The target is SsrA-binding protein from a Gemmatimonadota bacterium: MTAPRSGDGRRLVARNRKARHLYEILDSWEAGLVLQGTEVKSIRAGKVAFHDAHARLESAEMWLHNLHIGLYEPANRWNHDETRPRKLLLHKDQIRRIGARAEEKGLTLVPLDLYLRNGRAKITLGLCRGKKHRDRREELRRKTMQREAERAMKDHR

The starting binder is a nanobody: QVQLQESGGGSVQAGGSLTLSCAASGYDFILLRMGWFRQAPGKENEGVAAISPVSGRTTYADSVKGRFTISRDNAKDTVYLRMNSLKPEDTAIYYCASGPPSDSPFENFDYWGQGTQVTVSS

Predicted starting complex, target first:
Amino acid sequence: MTAPRSGDGRRLVARNRKARHLYEILDSWEAGLVLQGTEVKSIRAGKVAFHDAHARLESAEMWLHNLHIGLYEPANRWNHDETRPRKLLLHKDQIRRIGARAEEKGLTLVPLDLYLRNGRAKITLGLCRGKKHRDRREELRRKTMQREAERAMKDHR
Amino acid sequence: QVQLQESGGGSVQAGGSLTLSCAASGYDFILLRMGWFRQAPGKENEGVAAISPVSGRTTYADSVKGRFTISRDNAKDTVYLRMNSLKPEDTAIYYCASGPPSDSPFENFDYWGQGTQVTVSS
């Protein structure tokens, strides 16, 4: 048997760079999206912005809010609503587990990127916590290690 | 497109050690699930080790538990396979792979490296 091969892999369309600066990512899942035809065309053209996009459990389904998919101009008056809520496609046990974890105070569900895989739009859904609390703990740890390293260097002169 | 480049393969005596490296590019590395697979002559491709995106949870094939360690350096966009106590049956072409997050650690990898040969002599 020769080396394993797959078809075309993931093709990145957009990254949520703001989320990467604001949040510590605690876990992640691949999720599909329920899309209209004009939205698919806009995604392939790269017309995606994350803004304040987030996911929430609503009526036993996971819904993605505030994801901006730009207009597909050739479709003119038959275009989609750019920021409509969109249902995420996940296994039902994933929806239950993710939703339960997201109820913890200080956690939020955020789309981290959007890509095409096997011709279908997917996102990486992240369970995230604000970096303000994490940054404080890491800053204190870093300063402590820095002071210990400086003392050690003085002791070994 | 994710691009993967293995290095660190070679020949070693039984009982020896090697560390394989795989540099990834073309994607946000922290979001990649990474894995190592191998194919010995006349054998099917098998999963060796996998490491989840973000949390870094690891999974190993039974045949390598306690001897092999997968790790990732998210600052260098690199995944490693440290192989200790090597045996002749570990002789194979080793492949680095990446995929999206998955509850099945050895499934749904969609990008692969070209492979690096590891040969373990008696």

The site spans the target's strands around Ile25 to Glu30 and Leu112 to Arg117, its N-terminal loop carrying Arg10, and helices bearing Arg20 and Arg97. Numbering runs sequentially along each chain, not by an antibody scheme. All structures and outcomes here are computed predictions, not laboratory measurements. Each trial makes swaps in the baseline, the best binder so far.

With threonine in place of Leu31 and leucine in place of Arg57, is predicted binding better or worse? Far worse, with no reliable pose. In the baseline, Leu31 in CDR1 rests against the target's Leu112, and Arg57 in CDR2 forms a salt bridge with the target's Asp27. Threonine offers less hydrophobic surface and leucine has no charge, so either swap could be responsible.

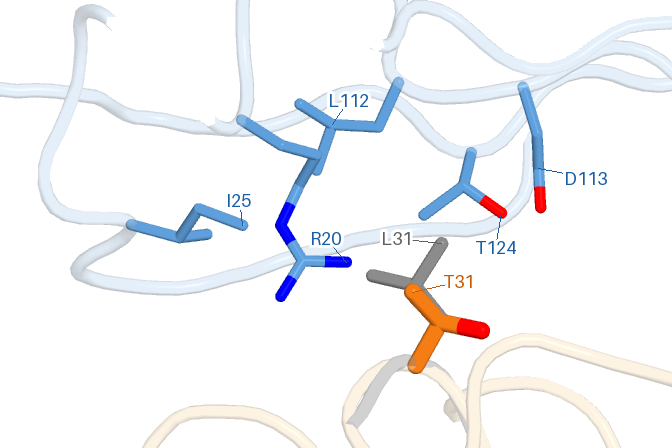
Threonine at 31 overlaid on the baseline pose near Leu112, with the old side chain gray, the new orange and target residues blue. Only one of the repeated predictions is pictured each time, with dashes for its possible hydrogen bonds; some don't hold up in repeat predictions, and the text doesn't count them.

Do tyrosine in place of Pro53 and glutamine in place of Phe109 disrupt the modelled association? Yes, severely. Pro53 in CDR2 only grazes the target's Ser28, and Phe109 in CDR3 its Ser6. Such light contacts explain little, though these residues may support their loops' shapes.

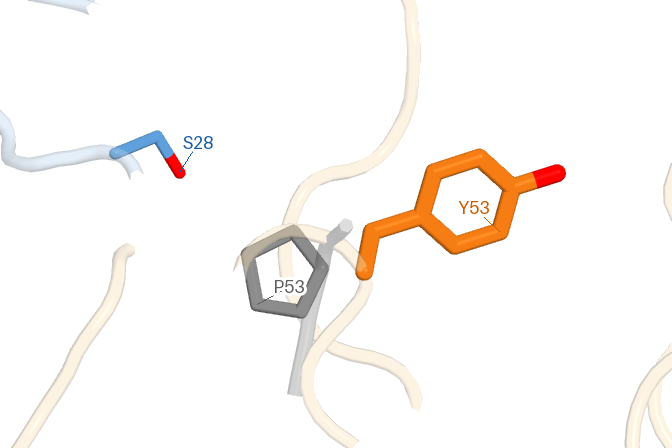
Tyrosine at 53 overlaid on the baseline pose by the target's Ser28.

Will threonine in place of Gly99 and glutamine in place of Tyr111 give stronger predicted engagement? No, far weaker, without a dependable pose. In CDR3, Gly99 brushes the target's Arg10, while Tyr111 lies against its Gly9 and Arg10 and hydrogen-bonds to the Arg10 backbone. Threonine may crowd a spot suited to glycine, but the effects cannot be separated.

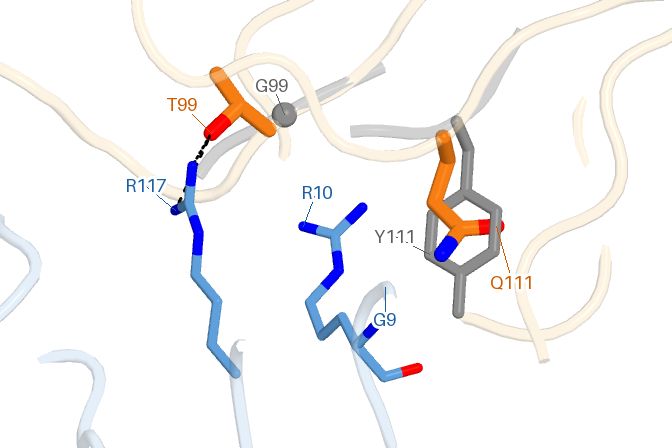
Threonine at 99 and glutamine at 111 with the target's Gly9, Arg10 and Arg117.

Is predicted binding about equal with aspartate in place of both Ile30 and Gly99? No, it is far worse. Ile30 in CDR1 lightly touches the target's Arg20, and Gly99 its Arg10. Acids might seem natural partners for arginines, yet no trustworthy pose emerges, perhaps again because position 99 lacks room.

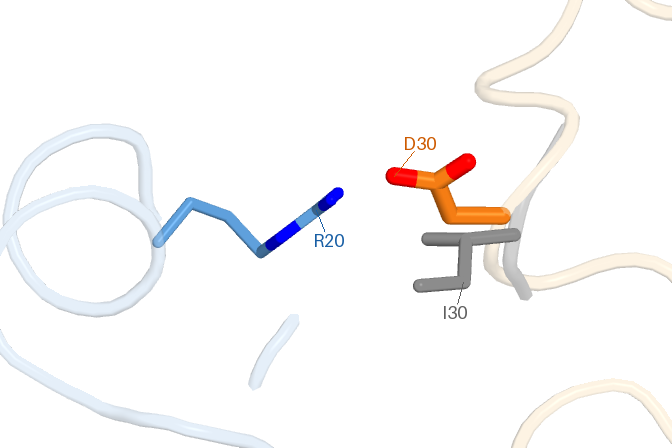
Aspartate at 30 overlaid on the baseline pose near the target's Arg20.

Do valine in place of Leu31 and isoleucine in place of Pro100 make modelled binding better or worse? Far worse, and the pose becomes uncertain. Pro100 in CDR3 nestles against the target's Arg10, Glu30 and Arg117, and isoleucine lacks its backbone-constraining ring. Valine, shorter than leucine, may also fall short of the target's Leu112.

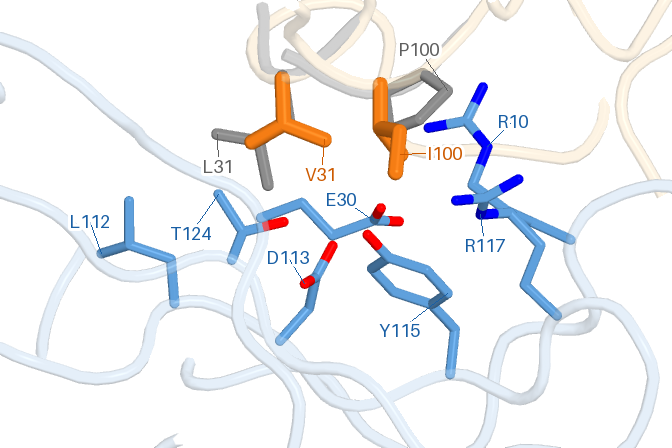
Valine at 31 and isoleucine at 100 overlaid on the baseline pose near the target's Leu112, Arg10, Glu30 and Arg117.

Do tyrosine in place of Val54 and threonine in place of Ser55 disturb the predicted association? Yes, it weakens, and no convincing pose remains. In CDR2, Val54 sits on the target's Ile25, Leu26 and Asp27, while Ser55 skims Leu26. The aromatic ring may be too bulky for this patch.

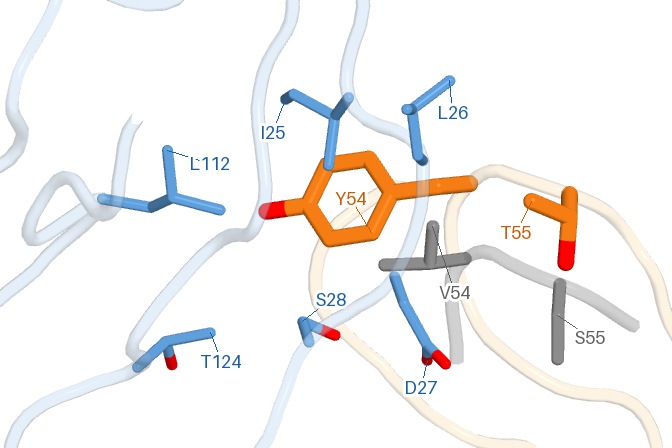
Tyrosine at 54 and threonine at 55 beside the target's Ile25 to Ser28.

Will methionine in place of Leu31 and glycine in place of Asp103 strengthen modelled engagement? No, it is much weaker, with no settled pose. Glycine cannot keep the salt bridge from Asp103 in CDR3 to the target's Arg97, and flexible methionine may fit the target's Leu112 less snugly.

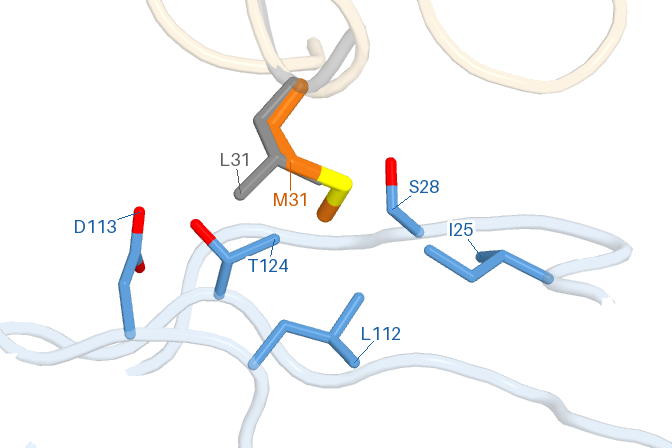
Methionine at 31 overlaid on the baseline pose near the target's Leu112 and Ile25.

Is predicted binding roughly unchanged with valine in place of Ile30 and leucine in place of Val54? No, it is worse. The binder adopts a different pose: position 54 leaves the target's Ile25 to Asp27 for its Lys18, Ala19 and Tyr23, and Val30 also meets Tyr23. As with tyrosine, a larger residue at 54 may not fit the original patch.

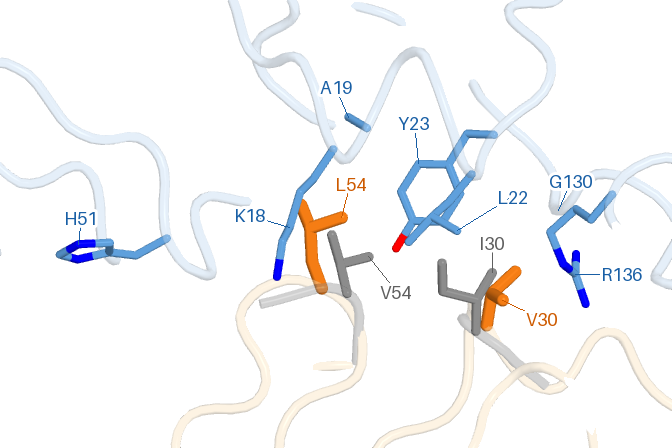
Leucine at 54 and valine at 30 near the target's Lys18, Ala19 and Tyr23, with the old binder overlaid on the new pose.

With asparagine in place of Ser52 and alanine in place of Ser104, is expected binding better or worse? Far better, and this becomes the baseline. Neither position, in CDR2 and CDR3 respectively, holds a steady target contact before or after, so contacts do not explain the gain. One or both swaps may help settle the loops.

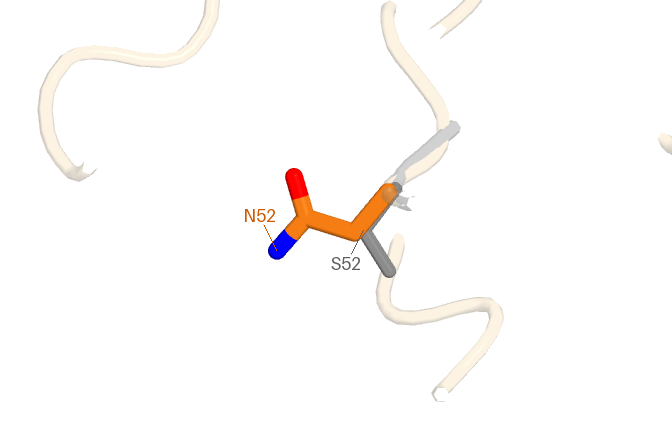
Asparagine in place of Ser52, with no target residue close enough to draw.

Does valine in place of both Tyr27 and Leu31 disrupt the computed association? Yes, badly, leaving no credible pose. Tyr27 in CDR1 lies against the target's Arg10 and Leu12 and hydrogen-bonds to its Asp113. Valine has neither the ring nor the hydroxyl, and it also shortens the side chain facing the target's Leu112.

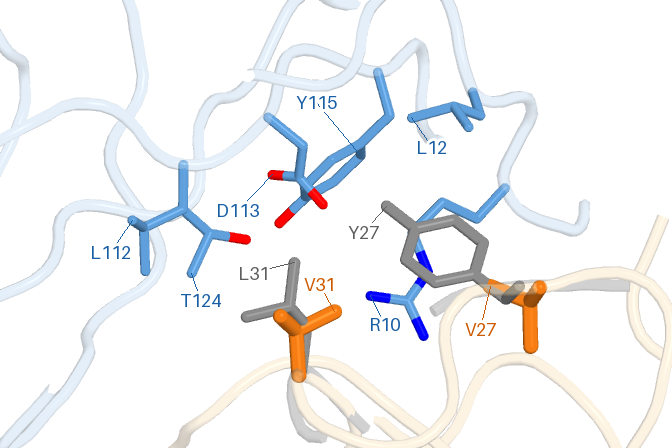
Valines at 27 and 31 overlaid on the baseline pose near the target's Arg10, Leu12, Leu112 and Asp113.

Will glycine in place of Asn108 and aspartate in place of Tyr111 let the modelled binder engage more strongly? Yes, and both swaps join the baseline. Asn108 in CDR3 has no lasting target contact, whereas Gly108 makes a backbone hydrogen bond to the target's Arg117, and the binder's Asp110 gains a salt bridge to that arginine. Asp111 gives up tyrosine's contacts and merely brushes the target's Gly9. The new bonds plausibly outweigh that loss, so tyrosine is dispensable here, although neither swap alone can be credited.

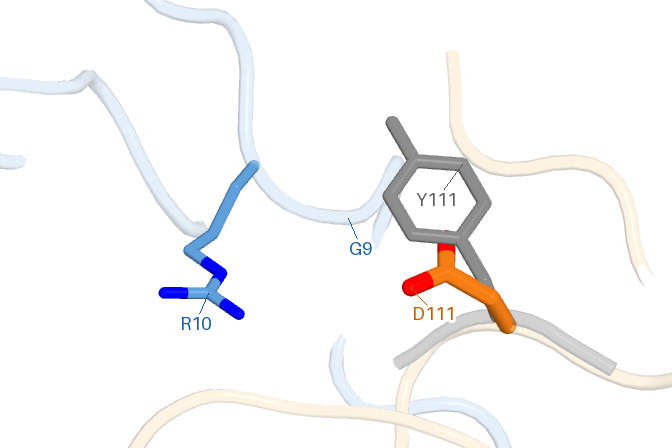
Aspartate in place of Tyr111 beside the target's Gly9 and Arg10.

Is predicted binding about the same with methionine in place of Asp103 and serine in place of Gly108? No, it is worse. Asp103 hydrogen-bonds to the target's Gln94 and pairs with its Arg97, while methionine only leans on its His91 and Gln94. Ser108 loses the backbone bond to the target's Arg117. Both swaps give up polar bonds, which probably explains the decline.

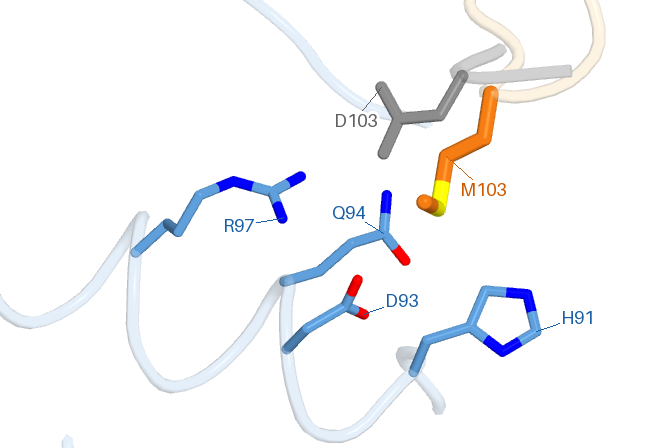
Methionine at 103 among the target's His91, Asp93, Gln94 and Arg97.

Do leucine in place of Pro100 and isoleucine in place of Phe109 make computed binding better or worse? Far worse, with no reliable pose. Phe109 makes no steady target contact, so any cost there is probably indirect. Leucine, like isoleucine earlier, may fail to reproduce proline's fit against the target's Arg10, Glu30 and Arg117.

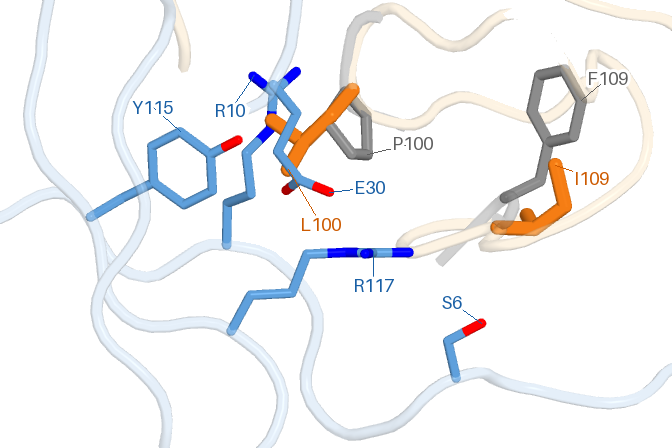
Leucine at 100 and isoleucine at 109 overlaid on the baseline pose near the target's Ser6, Arg10, Glu30 and Arg117.

Do tryptophan in place of Pro100 and glutamine in place of Asp110 upset the predicted association? Yes, greatly, and the pose is again uncertain. Asp110 rests against the target's Gly9 and Arg117, and neutral glutamine cannot keep its salt bridge with the latter. Tryptophan meanwhile puts a large ring where compact proline sits.

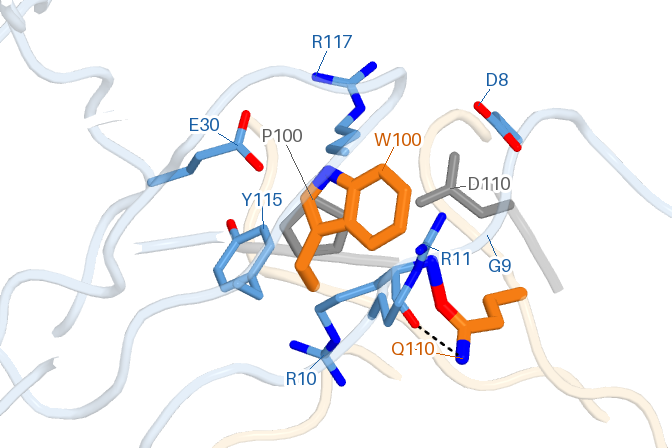
Tryptophan at 100 and glutamine at 110 near the target's Gly9, Arg10, Glu30 and Arg117.

Will tyrosine in place of Asp103 and glycine in place of Asp110 strengthen expected engagement? No, it weakens. Tyr103 meets the target's His91, Asp93 and Gln94, hydrogen-bonding to Asp93, and the binder's framework Asn45 gains contact with the target's Pro4. But Gly110 only skims the target's Gly7 to Gly9, both salt bridges vanish, and Gly108 loses its bond to the target's Arg117. The new contacts apparently cannot compensate.

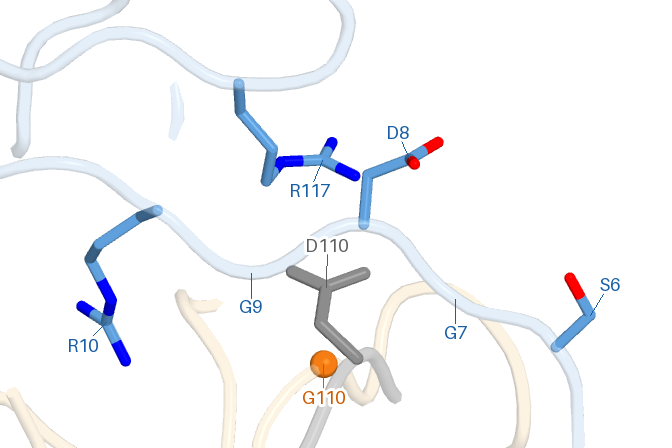
Glycine in place of Asp110 near the target's Gly7 to Arg10 and Arg117.

The best design overall carries Asn52, Ala104, Gly108 and Asp111, and is predicted to bind far better than the start, with a confidently modelled interface: QVQLQESGGGSVQAGGSLTLSCAASGYDFILLRMGWFRQAPGKENEGVAAINPVSGRTTYADSVKGRFTISRDNAKDTVYLRMNSLKPEDTAIYYCASGPPSDAPFEGFDDWGQGTQVTVSS

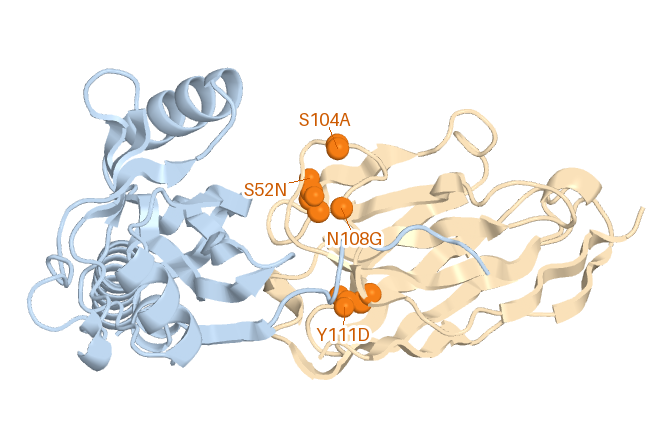
The final complex, target pale blue and binder pale orange, with side chains changed from the start as orange spheres.

Since swaps come in pairs, each position's role is an inference. The predictions favor acids facing the target's arginines: the binder's Asp28 at Arg15 and Arg20, Asp103 at Arg97, and Asp110 at Arg117, where Gly108 adds a backbone hydrogen bond. On the target's strands they favor closely fitting side chains from the binder: Tyr27 at Leu12 and Asp113, Leu31 at Leu112, compact Val54 at Ile25 to Asp27, Pro100 at Glu30 and Arg117, and Pro101 at Ser28 and Trp29. The backbones of the binder's Leu31 and Gly99 hold the target's Arg10, and Asn52 with Ala104 is worth keeping despite making no steady contact. The predictions argue against adding bulk at 54 or 99, replacing Leu31 or Pro100, and removing the charge at 103 or 110.